The target was coenzyme PQQ synthesis protein D (PqqD) from Paenibacillus.

Target sequence: MASYIHKEKFEVLELDGESVILNADAFMVTTLNEVGSFCWSLLHEPCTIRQMIQTVQTHYAVEDESIEQDIEQFVTHLMDCGLIRHAS

Starting nanobody, numbered sequentially along the chain: EVQLVESGGGLVQPGGSLRLSCAASGGTSSRLYMGWFRQAPGKEREFVAAILSSFSAIAYADSVKGRFTISADNSKNTAYLQMNSLKPEDTAVYYCAKRTRRGWDDWGQGTLVTVSS

Predicted starting complex, target first:
């Protein structure tokens, strides 16, 4: 299973559980709501999509199968924005 | 088969505003992941903004942050780009795109935005 991690240390502004992430090298700014910010924080260390799903489900007490698709797309979005990389 | 139709382009003076729309048809999805790109004459197509409706994840090019706002209406399969405080350097053909597993594979035909006094 592929694992992901922050590509580098980015400048992050947090407000009310939401985040604004500055990617100066790519000239991009990314904003995330509370759930997105939580998922982002997990990627300080290598994390697989399965691990992220389990952590989100436990933290929010969610059993909905749609969370898998949401997390997969979220990881894709972070990759598109140059914010994460494959850890191994 | 997905078709993307942009609208809302036109001629506007510096400092003005325009709102672009991108309507997707040919599929139904509760999870929009769409983006706006632009291409000025003689330049490469560049990223402007993207929205993933899940987690309200939004990205902007630094050059448009604070002036442009991307949004989506999932019930209409439509993404919007509100462009305020327009500058001559924003002049370009604006394309919407839909993200698939393989990349930005679905593109509209583009709508021209001209910012000139």
């Amino acid at each position: 299973m592929a694992s992901y991690i922050h590509k580098e240390k980015f400048e992050v502004l947090e407000l009310d559980g939401e985040s604004v992430i500055l990617n100066a090298d790519a000239f991009m700014v990314t904003t995330l709501n509370e759930v997105g910010s939580f998922c982002w924080s997990l990627l300080h260390e290598p994390c697989t999509i399965r691990q992220m799903i389990q952590t989100v489900q436990t933290h929010y007490a969610v059993e909905d199968e749609s969370i898998e698709q949401d997390i997969e797309q979220f990881v894709t979005h972070l990759m598109d924005c140059g914010l994460i990389r494959h850890a191994s | 088969e997905v078709q993307l139709v942009e609208s809302g382009g036109g001629l506007v003076q510096p400092g003005g505003s325009l709102r672009l729309s991108c309507a997707a048809s040919g599929g139904t999805s509760s999870r929009l992941y769409m983006g706006w790109f632009r291409q000025a004459p003689g330049k490469e197509r560049e990223f402007v903004a993207a929205i993933l409706s899940s987690f309200s994840a939004i990205a902007y090019a630094d050059s448009v942050k604070g002036r442009f706002t991307i949004s989506a209406d999932n019930s209409k399969n439509t993404a919007y780009l509100q462009m305020n405080s327009l500058k001559p350097e924003d002049t370009a053909v604006y394309y919407c795109a839909k993200r698939t597993r393989r990349g930005w594979d679905d593109w509209g035909q583009g709508t021209l935005v001209t910012v000139s006094s």

All structures and binding outcomes described here were predicted by computation, and none was measured experimentally.

Variant 1 combined R31N, L52R and F55W, and ranked far worse than the starting design, the initial baseline. In that design, CDR1 Arg31 formed a salt bridge with target Asp70, while CDR2 Leu52 lay against target Gln73 and Phe74. CDR2 Phe55 nestled among target Val35, Gly36, Ile67, Asp70, Ile71 and Phe74. The variant could not be placed reliably. Tryptophan may have been too large for that pocket, but the three effects could not be separated.

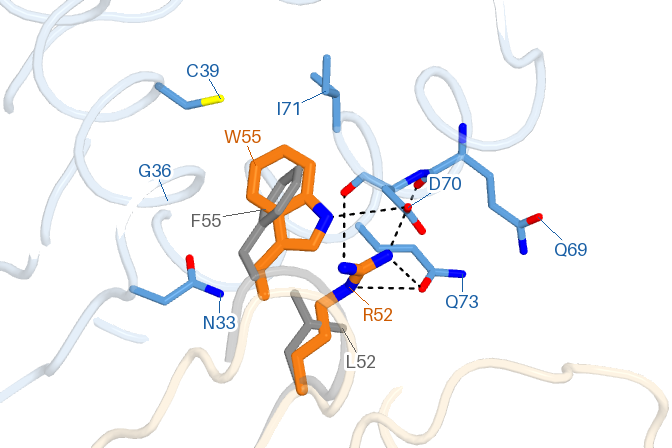
F55W and L52R near target Asn33, Gly36, Asp70, Ile71 and Gln73, with old side chains in gray, new ones in orange and target residues in blue. The close-ups each come from a single predicted structure, whose polar contacts are dashed; the description keeps to bonds found in a majority of the models.

Variant 2, with A50L and I58H in CDR2, came out behind in the prediction. Leu50 reached target His77, which alanine had not steadily touched, and His58 kept the backbone hydrogen bond to target Thr31. Binder Tyr33 and Leu52 gained contacts with target Thr76 and His77, respectively, but binder Ala57 lost target Phe74. The added bulk may have shifted the loop, and neither edit was kept.

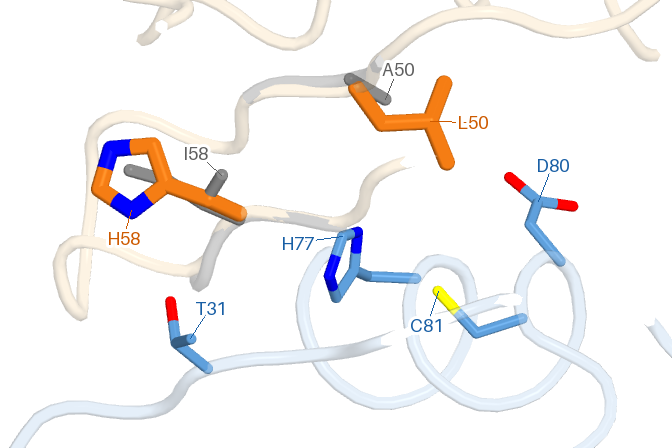
I58H and A50L with target Thr31, His77, Asp80 and Cys81.

For variant 3, carrying R31Q, Y33G and F55V, predicted affinity was far lower. In the baseline, CDR1 Tyr33 hydrogen-bonded to target His77 and Asp80. The edits removed its ring, the charge of binder Arg31 and the ring of binder Phe55 together, plausibly leaving too little to grip the target helices. No dependable binding orientation emerged.

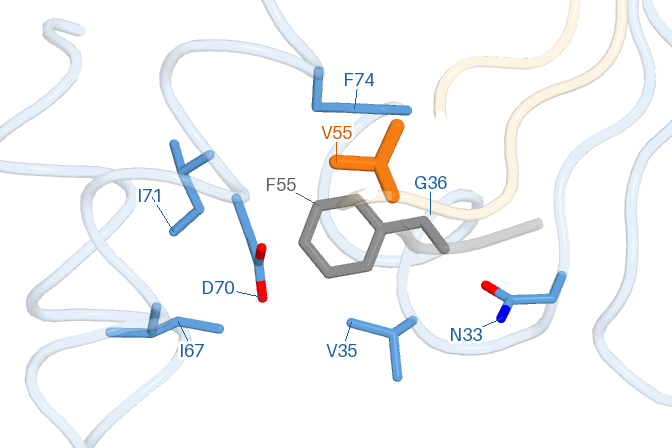
F55V laid onto the baseline pose, among target Val35, Gly36, Ile67, Asp70, Ile71 and Phe74.

Variant 4 carried I58Y alone and ranked worse. Tyr58 preserved the main-chain hydrogen bond to target Thr31, and binder Leu52 gained a contact with target His77. However, binder Phe55 lost its backbone-to-backbone bond with target Asn33, and binder Ala57 lost both target Phe74 and His77. As with histidine, a ring at position 58 seemed to unsettle the neighboring CDR2 residues.

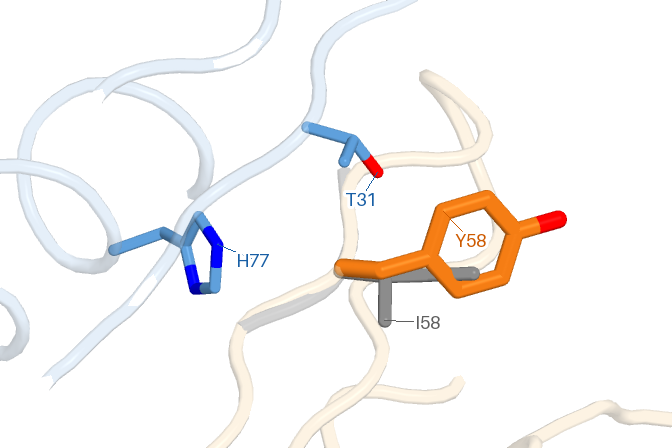
I58Y with target Thr31 and His77.

Variant 5 introduced Y33D, S54T and I58R, and the predicted effect was strongly negative. Binder Ser54 had rested against target Asp70, and binder Ile58 had paired with the strand at target Thr31. The new contacts were unknown because the modelled complex was unreliable. One possible cause was repulsion from target Asp80, where an acid now replaced the tyrosine that had hydrogen-bonded to it.

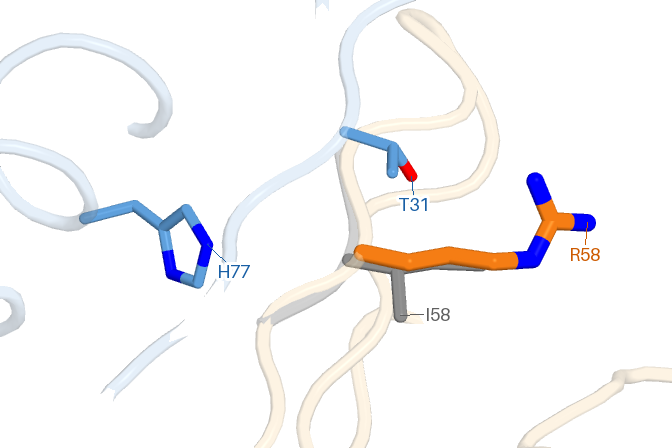
I58R with target Thr31 and His77.

Variant 6, comprising L52K, S54H and F55L, fell far behind in the prediction. All three CDR2 positions had faced the helix bearing target Asp70, Gln73 and Phe74. Adding a charge at 52, enlarging 54 and removing the ring at 55 may have spoiled that fit, although no trustworthy complex was available to show how. The starting design remained the baseline.

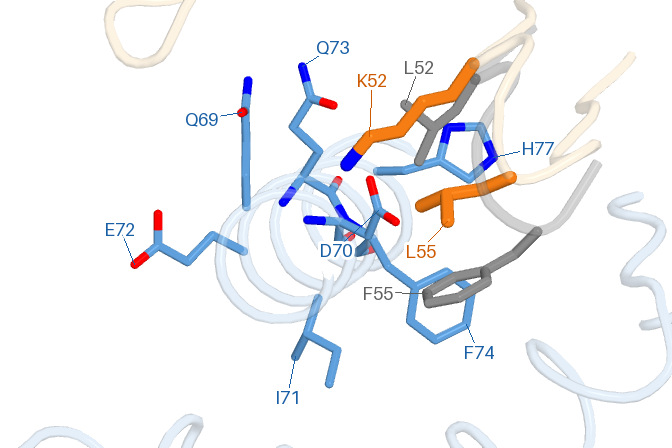
F55L and L52K laid onto the baseline pose, beside target Asp70, Ile71, Gln73, Phe74 and His77.

The single edit in variant 7, Y33F, was expected to enhance affinity. Removing the hydroxyl sacrificed hydrogen bonds to target His77 and Asp80, but the ring now lay across target Gln73 and Thr76 as well as His77. CDR3 Arg99 gained a contact with target Thr76, while binder Phe55 lost target Ile67. Broader ring contact apparently outweighed the polar bonds, which may have been worth little in competition with water. This variant became the baseline.

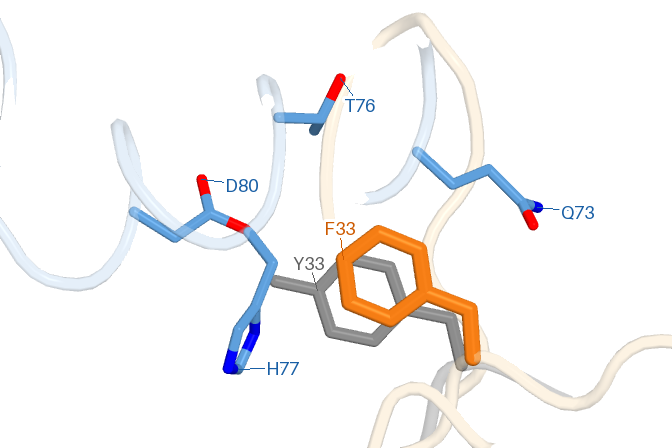
Y33F with target Gln73, Thr76, His77 and Asp80.

With S54D, F55Y and A59I, variant 8 ranked far worse and was discarded. Its position on the target was uncertain, and each edit had a plausible cost. Binder Asp54 would bring a like charge beside target Asp70, and Tyr55 would put a hydroxyl into a largely nonpolar pocket. Ile59 might crowd a spot where alanine had only grazed target Met28, Val29, Thr30, His77 and Cys81.

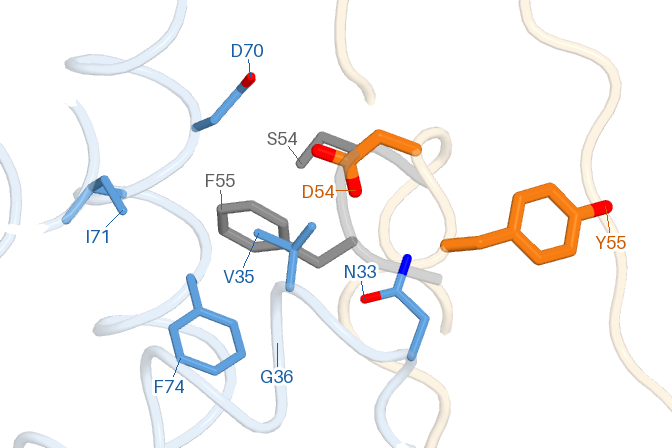
F55Y and S54D laid onto the baseline pose, near target Asn33, Val35, Gly36, Asp70, Ile71 and Phe74.

Variant 9 paired L32I with L52Q, and its predicted affinity was higher. CDR1 position 32 made no persistent target contact with either side chain. Binder Gln52 gave up leucine's contact with target Phe74, but hydrogen-bonded to target Gln73 and touched His77. New hydrogen bonds also joined binder Ser54 to target Asp70 and the backbone of binder Ala57 to target His77. A neutral amide appeared to suit this polar helix face, although L52Q was not tested alone. Both edits entered the baseline.

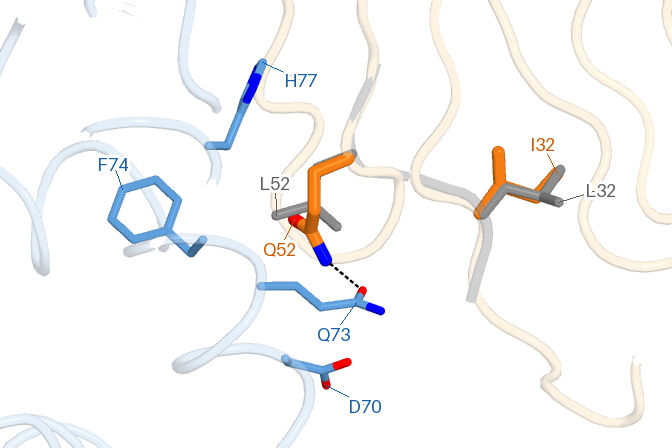
L52Q and L32I with target Asp70, Gln73, Phe74 and His77.

Variant 10 added R31S, I58K and W104Y and came out ahead in the prediction, becoming the baseline. Binder Arg31 had hydrogen-bonded to target Gln69 and the Ser66 backbone, besides forming its salt bridge with Asp70. Ser31 replaced all this with a hydrogen bond to target Asp70. Lys58 retained the backbone bond to target Thr31, and CDR3 position 104 remained only marginally in contact with target Asp80. These contacts did not explain the gain, which could not be assigned to any one edit.

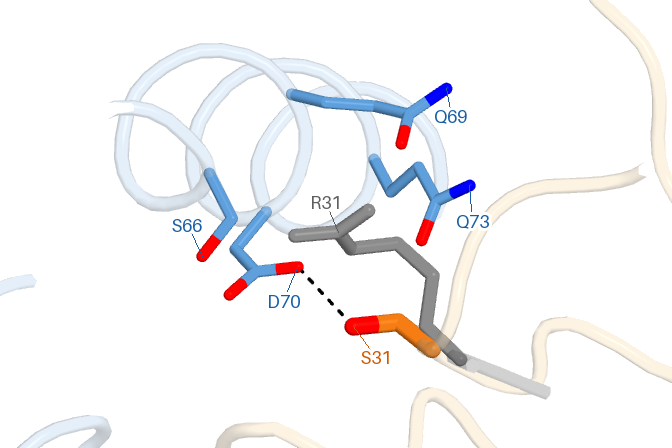
R31S with target Ser66, Gln69, Asp70 and Gln73.

In variant 11, I51Y and F55L were expected to reduce affinity greatly. CDR2 position 51 only brushed target His77 before and after. Binder Leu55 still touched target Val35 and Phe74 and kept a backbone hydrogen bond to Asn33, but lost Gly36, Asp70, Ile71 and the backbone-to-backbone pairing with Asn33. The hydrogen bonds from binder Ser31 to target Asp70 and from binder Ala57 to target His77 also disappeared. Leucine probably underfilled the pocket, though I51Y may have contributed. Neither edit was retained.

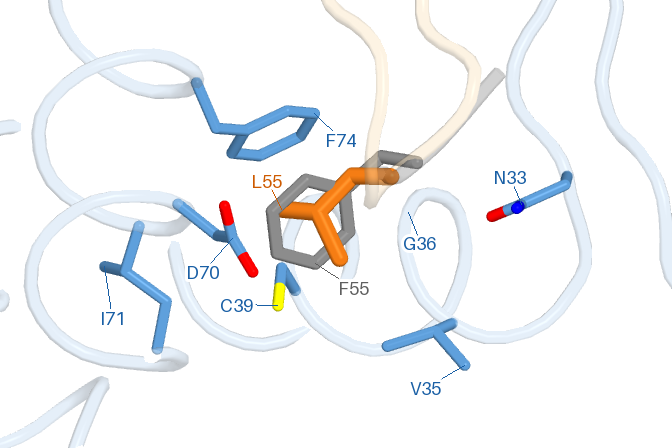
F55L with target Asn33, Val35, Gly36, Cys39, Asp70, Ile71 and Phe74.

Variant 12 made one edit, R99F, with a strongly negative predicted effect. Binder Arg99 had lain along target Thr76 and formed a salt bridge with target Asp80. Phenylalanine could not supply that charge, and the nanobody no longer had a well-defined placement. Because the edit stood alone, it showed that the prediction depended heavily on this position, most likely through the salt bridge.

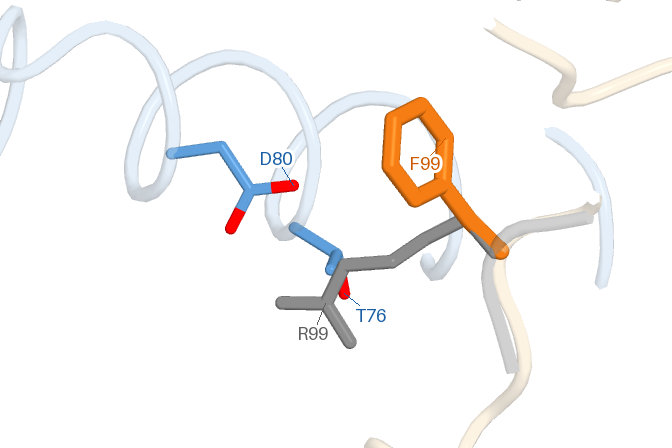
R99F laid onto the baseline pose, beside target Thr76 and Asp80.

Variant 13, containing S31P and R99K, ranked worse than the baseline. Binder Pro31 touched target Gln69 but, lacking a donor, lost the hydrogen bond to target Asp70. Binder Lys99 maintained the salt bridge with target Asp80 while losing contact with Thr76. Keeping the positive charge may explain why the setback was milder than with phenylalanine, and either lost contact could account for the decline.

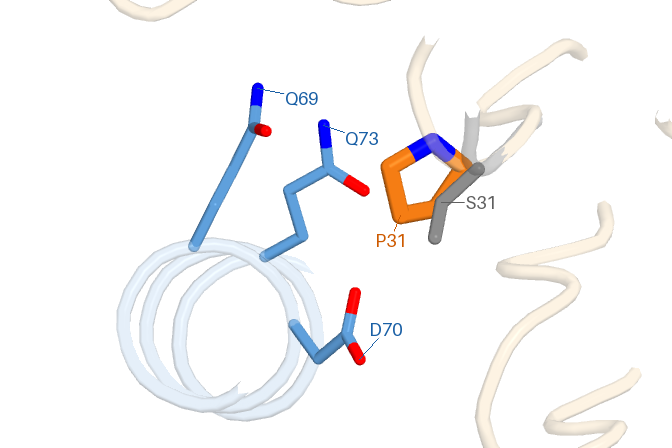
S31P with target Gln69, Asp70 and Gln73.

Predicted affinity was much lower for variant 14, which combined F55I and A59L. Isoleucine offered no flat ring to occupy the space between target Gly36, Ile71 and Phe74. Leucine enlarged a binder alanine lying close to both the target strand and His77. A cavity at one site or crowding at the other was plausible, but the model was too uncertain to distinguish them.

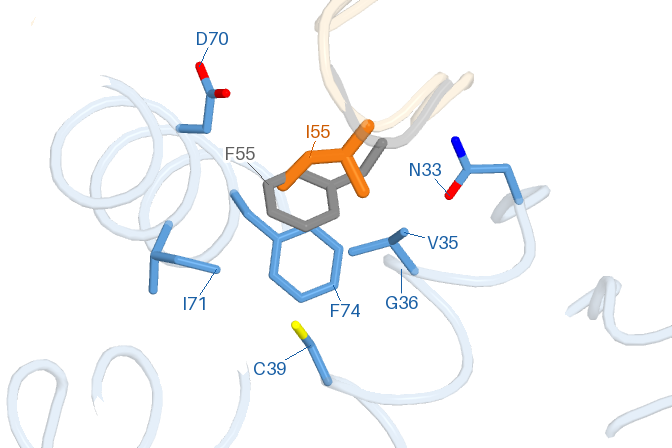
F55I with target Asn33, Val35, Gly36, Cys39, Asp70, Ile71 and Phe74.

Variant 15 brought together I51V, F55V and R99Y and finished far behind in the prediction. Binder Ile51 had made only a glancing contact with target His77. The other edits shrank the side chain in the Phe55 pocket and removed the charge facing target Asp80. No credible arrangement was found, consistent with earlier variants lacking either feature.

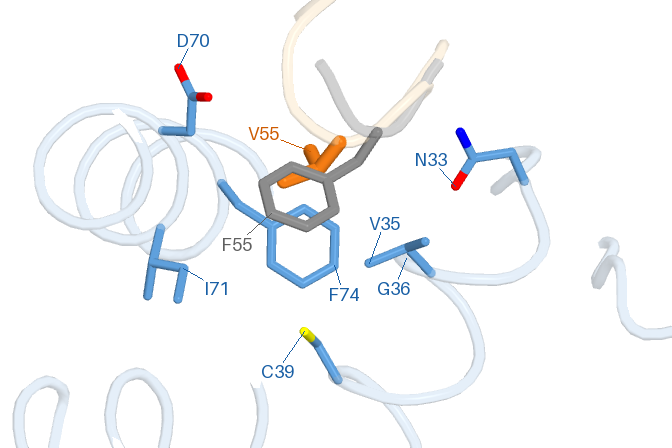
F55V laid onto the baseline pose, among target Asn33, Val35, Gly36, Cys39, Asp70, Ile71 and Phe74.

Variant 16 carried S31N, S56L and Y104S and ranked far worse. In the baseline, binder Ser31 hydrogen-bonded to target Asp70, CDR2 Ser56 sat against target Asn33, and binder Tyr104 lay at the fringe near target Asp80. The complex could not be modelled with confidence even though Phe55 and Arg99 were intact. Leucine may have crowded target Asn33, but the cause remained unresolved.

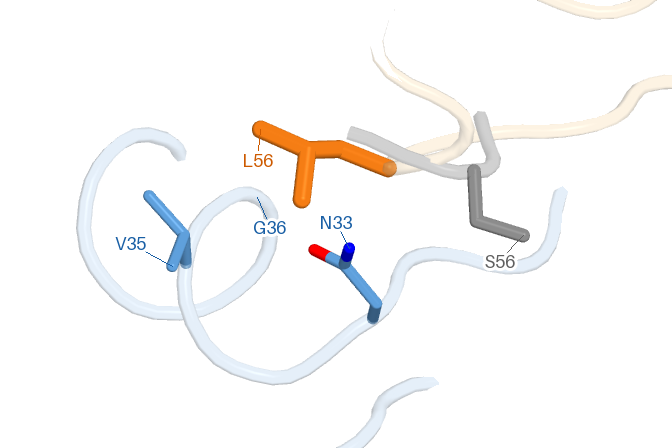
S56L laid onto the baseline pose, beside target Asn33, Val35 and Gly36.

The best design overall was variant 10, which carried R31S, L32I, Y33F, L52Q, I58K and W104Y. It ranked far better than the starting design, and its interface was predicted with confidence.

Final sequence: EVQLVESGGGLVQPGGSLRLSCAASGGTSSSIFMGWFRQAPGKEREFVAAIQSSFSAKAYADSVKGRFTISADNSKNTAYLQMNSLKPEDTAVYYCAKRTRRGYDDWGQGTLVTVSS

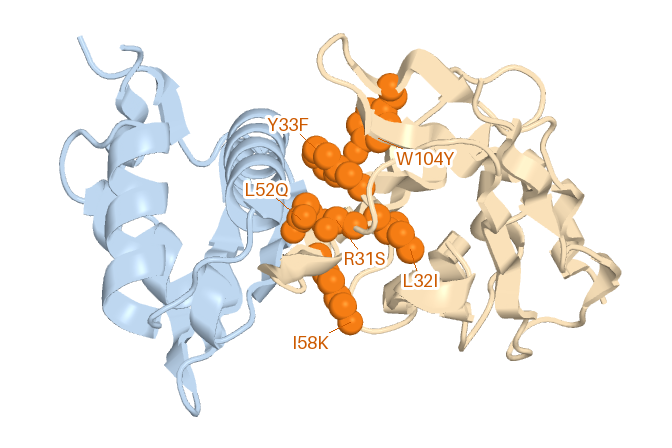
The whole final complex, with the target in pale blue, the binder in pale orange and side chains that differ from the start as orange spheres.

The predictions favored a binder that engaged both the target's strand and its helices. Binder Phe55 filled the pocket around target Val35, Gly36, Ile71 and Phe74. Every variant replacing it ranked far worse, although all carried other edits. The backbones of binder residues 55, 58, 60 and 62 paired with target Asn33, Thr31, Val29 and Phe27, respectively, and framework Phe47 covered target Met28.

Along the helix from target Gln69 to Asp80, the predictions favored phenylalanine over tyrosine at binder position 33 and a positive charge at 99, with arginine in the best design. That design also offered neutral hydrogen-bonding groups, with binder Ser29 facing target Gln69, Ser31 and Ser54 facing Asp70, and Gln52 facing Gln73. CDR3 Arg101 added a salt bridge with target Glu72.

The clearest changes to avoid were an uncharged ring at binder position 99 and tyrosine at 58, where lysine was tolerated. Combined edits gave weaker evidence against acids facing target Asp70 or Asp80, and against enlarging the small binder residues at 50, 54, 56 and 59.